# Fitting a nanobody to a B30.2/SPRY domain

An arginine on a surface loop stood out at this site: in the starting model, it paired its charge with a nanobody glutamate while a phenylalanine leaned against it. It belonged to the target, a B30.2/SPRY domain-containing protein from Episquamata.

Target sequence: FSSLSSSAPTENITLDPDTAHPRLILSEDRKSVRQGEVRQDLPDNPERFDTQTYVLGCEGFTSGRHFWEVTVGSERGWWVGVARKSVKRKGVFSSGPMEGIWVFGKRGGLIRLFSPQVLLPLKRIRVALNYEGGRVSFYDADTAALLRAFPAASFSGETLQPFFYVSAKGHLALSEGRDRQGSRFAAEYASLCHLS

Starting nanobody: QVQLVESGGGLVQAGGSLRLSCAASGFTGLITDSAWYRQAPGKQRELVAAILEDGTTIYADFVKGRFTISRGNAKNTVYLQMNSLSVEDTAVYYCATGILDGGGNFYVYWGQGTQVTVSS

Predicted starting complex, target first:
Amino acid sequence: FSSLSSSAPTENITLDPDTAHPRLILSEDRKSVRQGEVRQDLPDNPERFDTQTYVLGCEGFTSGRHFWEVTVGSERGWWVGVARKSVKRKGVFSSGPMEGIWVFGKRGGLIRLFSPQVLLPLKRIRVALNYEGGRVSFYDADTAALLRAFPAASFSGETLQPFFYVSAKGHLALSEGRDRQGSRFAAEYASLCHLS
Amino acid sequence: QVQLVESGGGLVQAGGSLRLSCAASGFTGLITDSAWYRQAPGKQRELVAAILEDGTTIYADFVKGRFTISRGNAKNTVYLQMNSLSVEDTAVYYCATGILDGGGNFYVYWGQGTQVTVSS
Repeated sequence: FSSLSSSAPTENITLDPDTAHPRLILSEDRKSVRQGEVRQDLPDNPERFDTQTYVLGCEGFTSGRHFWEVTVGSERGWWVGVARKSVKRKGVFSSGPMEGIWVFGKRGGLIRLFSPQVLLPLKRIRVALNYEGGRVSFYDADTAALLRAFPAASFSGETLQPFFYVSAKGHLALSEGRDRQGSRFAAEYASLCHLS
Repeated sequence: QVQLVESGGGLVQAGGSLRLSCAASGFTGLITDSAWYRQAPGKQRELVAAILEDGTTIYADFVKGRFTISRGNAKNTVYLQMNSLSVEDTAVYYCATGILDGGGNFYVYWGQGTQVTVSS
């Protein structure tokens, strides 16, 4: 039973700066992101999102059950979730399971117009990935309430990475990972995406 | 220059059906979320149904399975199939659509509305 204990193991996710849209500003420890007002002068590498303000996590999953937690702002747009490593990087494209993207969140003010009547302030979101089951689910990390669950999909043969969106003036931050005893991982591990 | 044009409204007897269409034109970007809203005289505009960028659909509680929101193959048209209509469904129905332009900027556009009148 996968999702609800504060002592359950969670991944220590860090953000991959090589994938970040040029308006996204990542913290030095790669644990938080915000959207700035201007495009940074960053390399035009193939893995970078160049138009939509997305960024991937460093970790790639090909099996197992994984959880991580994200602190989100209440007034701006944000998405949290997973994407296939093969997801499109350039130009404008739709964001859904057909494109290899499974997310929960909102797009600025427009999402509020389409949301249910009750708009609870969400602060911490737990993302749950069950690779073999083909399932991506989202919980309120404080109350354990289920927020969204996708129908089962086939991930076989694909690497899945954490996926994030922030709107203009939006921000989000990743929680420290915890092992089975609830101990936190070292921050230095979280800072280094490409140690191979 | 972006225009959303609703059609398919009209007079219908209670228990009947109508299919509303909303066609977007004059844009160069990507349609994301779309929704139908309605407004009866003297009332506030209220959400009827939405279809999100990823295909997820959302319905107001009063719909209770009677309406279905969908998109055409090219995604520049959104439909609202309305079945089992009652007098309480009488309103002007508006479509709203979010569009990402080629620079990644997001805008919301509204149609001018189409009248639906349900007679008893």

Numbering runs sequentially along each chain and follows no antibody scheme. All structures and outcomes came from comparing computed models, and nothing was measured.

At the start, the nanobody's CDR2 loop formed salt bridges from Glu53 to target Arg107 and from Asp54 to target Arg148. CDR1 lay against target Val92 through Ser94, while CDR3 met target Val92, Arg107 and Leu110.

## 1. Lysine in place of Thr56

Thr56, in CDR2, rested against target Arg148 and hydrogen-bonded to it. Lysine here was predicted to make the binder inferior to the starting design.

The variant had no reliable pose. A plausible cause was repulsion between the lysine and the positively charged arginine.

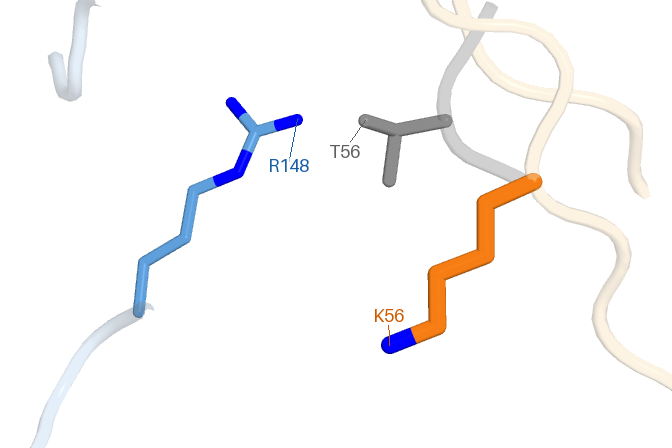
Lysine (orange) in place of Thr56 (gray), with target Arg148 in blue. In every panel, a dashed line is a polar contact in that particular model; the description keeps to bonds found in a majority of the models.

## 2. Phenylalanine in place of Asp101

Asp101, in CDR3, only grazed target Val92. The modelled complex with phenylalanine was likely looser than with the running best.

The binder could not be placed with confidence. An aspartate at the edge of an interface can stay hydrated, and an oily ring may have suited that setting less well.

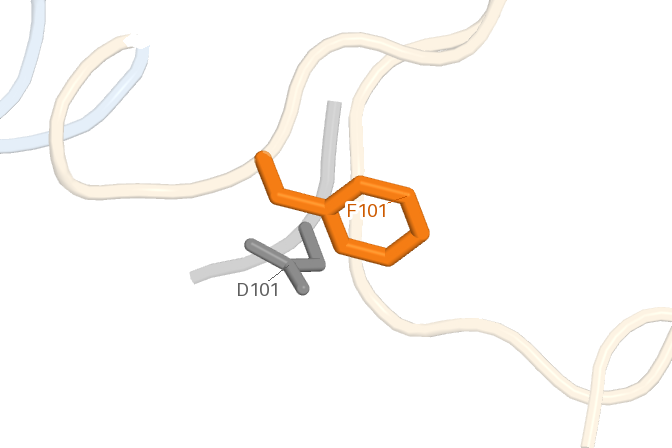
Phenylalanine in place of Asp101, with no target residue near enough to draw.

## 3. Lysine in place of Gly104

Gly104, also in CDR3, brushed target Thr51 and Val92. Lysine appeared to impair predicted binding.

No dependable pose emerged. Glycine takes little room and permits unusual backbone angles, and the loop may have needed either property.

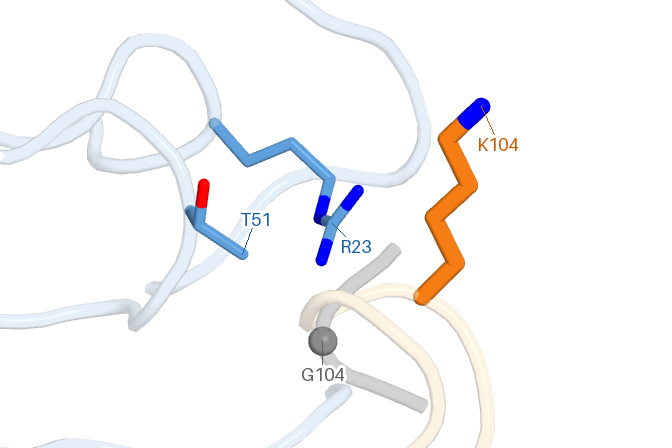
Lysine in place of Gly104, laid onto the earlier pose beside target Arg23 and Thr51.

## 4. Tyrosine in place of Asp33

Asp33, in CDR1, made glancing contact with target Leu110 and Ile111. For the tyrosine variant, the computed strength of binding shrank.

Its placement was uncertain. Those hydrophobic neighbours might seem to invite a ring, but there may have been too little space for one.

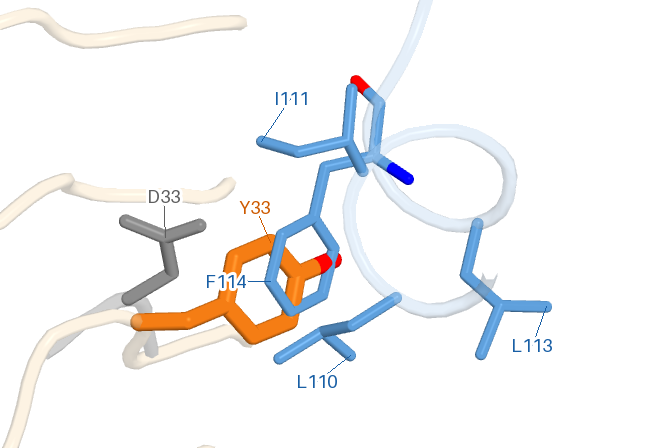
Tyrosine in place of Asp33, laid onto the earlier pose near target Leu110, Ile111, Leu113 and Phe114.

## 5. Valine in place of Leu100

Leu100, in CDR3, sat against target Val92. Valine was predicted to make a superior binder, and the change was carried forward.

Val100 kept that contact, while binder Thr32 now met target Arg107. The shorter side chain perhaps let the neighbouring loop settle closer.

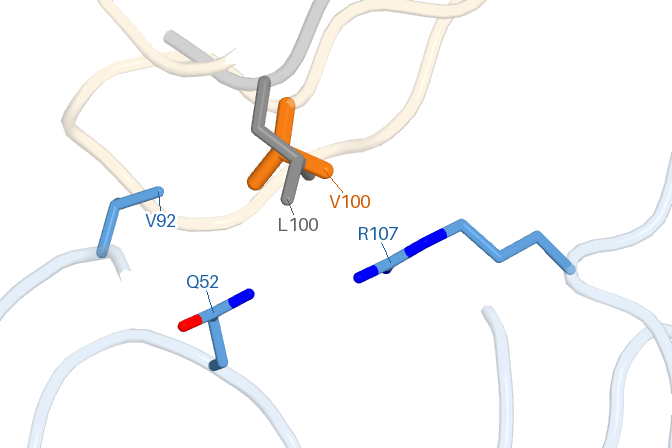
Valine in place of Leu100, with target Gln52, Val92 and Arg107.

## 6. Glutamine in place of Thr32

In the new running best, Thr32 of CDR1 leaned on target Arg107. The complex bearing glutamine was predicted to be far looser.

The model gave no trustworthy arrangement. A long, flexible side chain may have crowded a spot that accommodated compact threonine.

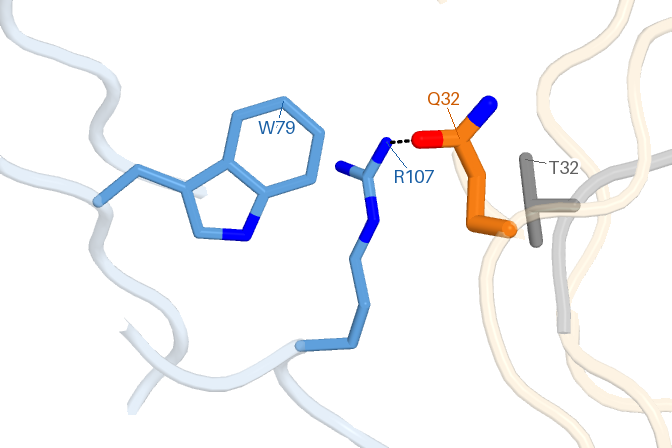
Glutamine in place of Thr32, with target Trp79 and Arg107.

## 7. Phenylalanine in place of Leu30

Leu30, in CDR1, touched target Val92. Phenylalanine appeared to have essentially no effect on predicted binding, so leucine stayed.

The ring spread across target Val92, Phe93 and Ser94. This stretch seemed to accept either hydrophobic side chain without rewarding the wider coverage.

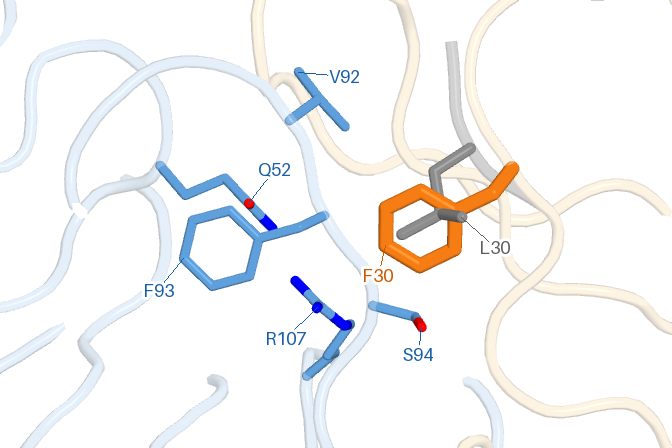
Phenylalanine in place of Leu30, with target Gln52, Val92, Phe93, Ser94 and Arg107.

## 8. Tryptophan in place of Asp101

Binder Asp101 still lay just within reach of target Val92. With tryptophan there, the expected strength of binding fell.

Despite its size, tryptophan also only skimmed that valine. As with phenylalanine at this position, the binder probably gave up a water-friendly charge for a ring it could not bury.

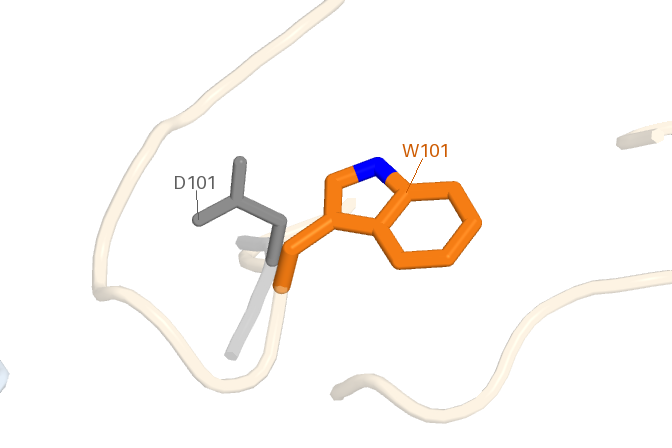
Tryptophan in place of Asp101, with no target residue close enough to show.

## 9. Aspartate in place of Thr32

This change put a negative charge where binder Thr32 met target Arg107. The prediction rated the variant inferior to the running best.

The pose shifted. Asp32 kept the arginine contact and hydrogen-bonded to the backbone of target Gly108 and Gly109, while binder Asp33 gained bonds to the backbone of target Gly109 and Leu110. However, the binder lost Glu53's bond to the target Ser95 backbone, Asp54's salt bridge to target Arg148 and Val100's contact with target Val92. Those losses presumably outweighed the gains.

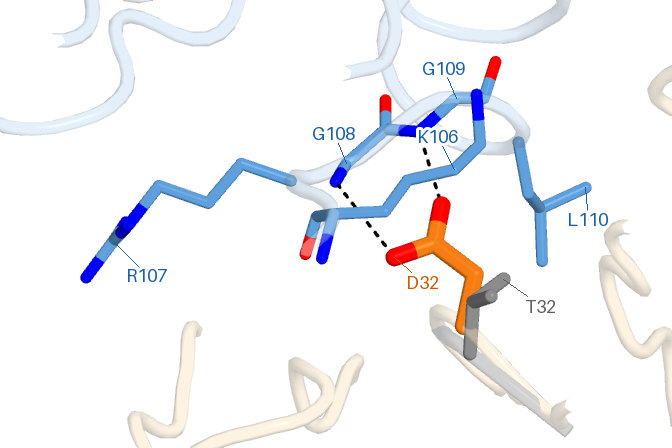
Aspartate in place of Thr32, with the old binder laid onto the new pose beside target Lys106 through Leu110.

## 10. Asparagine in place of Gly104

Binder Gly104 now made only faint contact with target Thr51. The modelled complex with asparagine was likely much looser than with the running best.

No convincing pose was found. Together with the lysine result, this suggested that the position needed glycine's small size or backbone freedom.

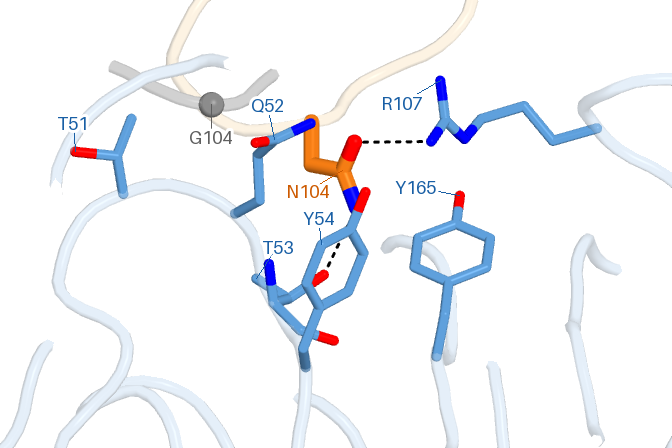
Asparagine in place of Gly104, with target Thr51 through Tyr54, Arg107 and Tyr165.

## 11. Tyrosine in place of Phe106

Phe106, in CDR3, lay against target Arg107. Tyrosine appeared to improve predicted binding greatly, and it joined Val100 in the running best.

The ring stayed on the arginine and also reached target Gly108. Elsewhere, binder Ala35 met target Leu110, and binder Glu53 met target Trp79. No hydrogen bond was seen for the added hydroxyl, so the benefit may have come from better seating of the whole interface.

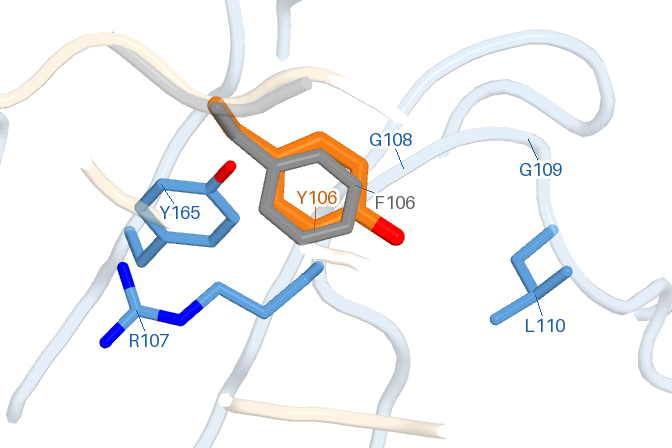
Tyrosine in place of Phe106, with target Arg107 through Leu110 and Tyr165.

## 12. Aspartate in place of Glu53

Glu53, in CDR2, touched the target's Trp79, hydrogen-bonded to its Ser95 backbone and formed a salt bridge with its Arg107. For the aspartate variant, computed binding strength dropped sharply.

The pose became unreliable. Aspartate carries the same charge but is one carbon shorter, so it probably could not reach all those partners at once.

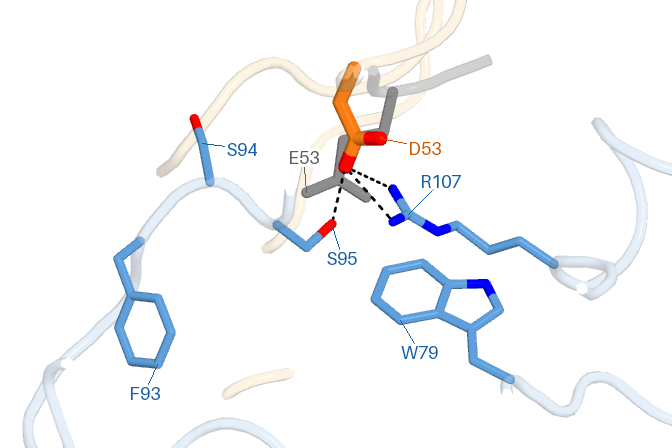
Aspartate in place of Glu53, with target Trp79, Phe93 through Ser95 and Arg107.

## 13. Serine in place of Ala50

Ala50, in CDR2, nestled against target Ile111. Serine was predicted to leave the binder inferior to the running best.

Ser50 merely brushed target Leu113 and Phe114. Target Leu110 also lost its packing with binder Asp33 and Ala35 and its backbone hydrogen bond with framework Tyr37. A polar hydroxyl may have unsettled this hydrophobic patch.

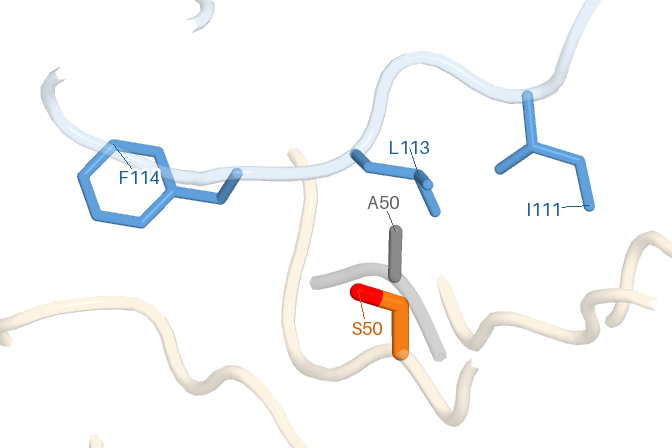
Serine in place of Ala50, with target Ile111, Leu113 and Phe114.

## 14. Leucine in place of Tyr106

Binder Tyr106 covered target Arg107 and Gly108. The complex bearing leucine was expected to be looser than with the running best.

Leucine kept only the arginine contact. Binder Val108 gained contact with target Gly109, but binder Asn105 lost its hydrogen bond to target Arg23. Since tyrosine also outranked phenylalanine, the position seemed to favor a flat ring with a polar tip.

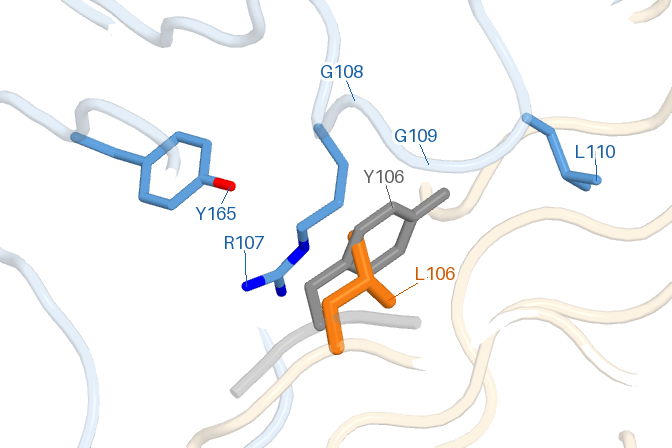
Leucine in place of Tyr106, with target Arg107 through Leu110 and Tyr165.

## 15. Tyrosine in place of Leu30

In the running best, Leu30 lay along target Val92, Phe93 and Ser94. Tyrosine appeared to weaken modelled binding.

It kept that packing and added hydrogen bonds to the target's Gln52, Arg107 and Phe93 backbone, so the contacts did not explain the result. Because phenylalanine had been tolerated, one possibility was that stripping water from the hydroxyl cost more than its bonds repaid.

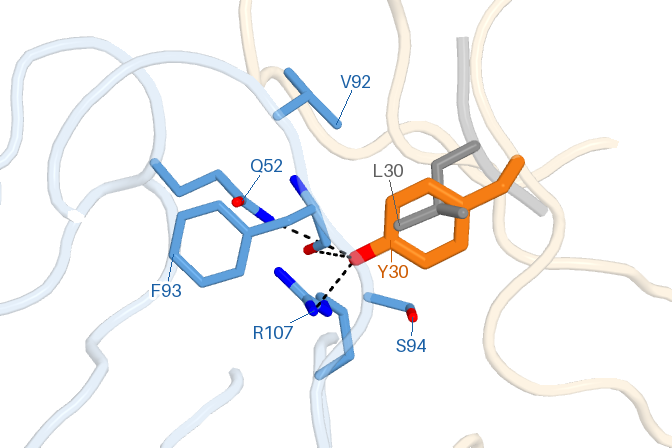
Tyrosine in place of Leu30, with target Gln52, Val92, Phe93, Ser94 and Arg107.

## 16. Tyrosine in place of Thr56

Binder Thr56 held a hydrogen bond to target Arg148. For the tyrosine variant, the predicted strength of binding grew, and the change was kept.

Tyr56 traded the hydrogen bond for packing against the arginine. An aromatic face can interact favorably with a positive charge, which may explain why tyrosine suited a position where lysine did not.

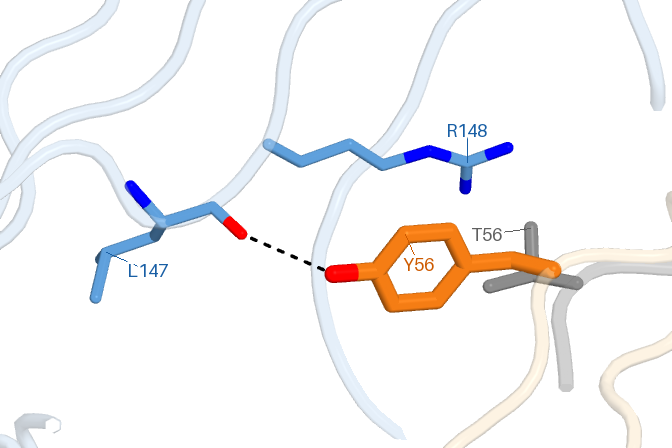
Tyrosine in place of Thr56, with target Leu147 and Arg148.

## The best design and what the target wants

The best design carried valine in place of Leu100, tyrosine in place of Phe106 and tyrosine in place of Thr56. It ranked far above the start in predicted binding, and its interface was modelled with confidence.

Final sequence: QVQLVESGGGLVQAGGSLRLSCAASGFTGLITDSAWYRQAPGKQRELVAAILEDGYTIYADFVKGRFTISRGNAKNTVYLQMNSLSVEDTAVYYCATGIVDGGGNYYVYWGQGTQVTVSS

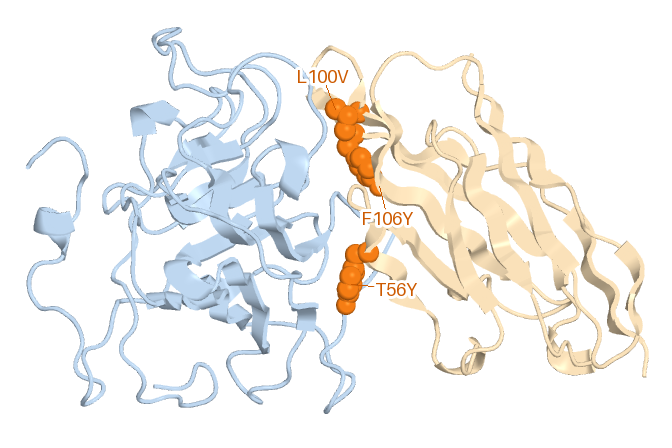
The final complex, with the target pale blue, the binder pale orange and the side chains that differ from the start as orange spheres.

The predictions favored giving each of the target's Arg107 and Arg148 both an acid and a tyrosine. Binder Glu53 and Tyr106 served the first, and Asp54 and Tyr56 the second. Glutamate's length seemed essential at position 53, and lysine was disfavored at 56.

Around these anchors, the models preferred compact binder side chains: Thr32 against target Arg107, Val100 against target Val92 and Arg107, and Ala50 against target Ile111. Leucine or phenylalanine suited binder position 30. Target Leu110 was held by binder Asp33, Ala35, Tyr37 and Val108, although only Asp33 among these was varied.

On the binder, the predictions argued for keeping Gly104 and avoiding aromatic rings at 33 and 101, hydroxyls at 30 and 50, and glutamine or aspartate at 32. Extra hydrogen bonds alone were a poor guide, and the favored changes added packing while leaving the salt bridges intact.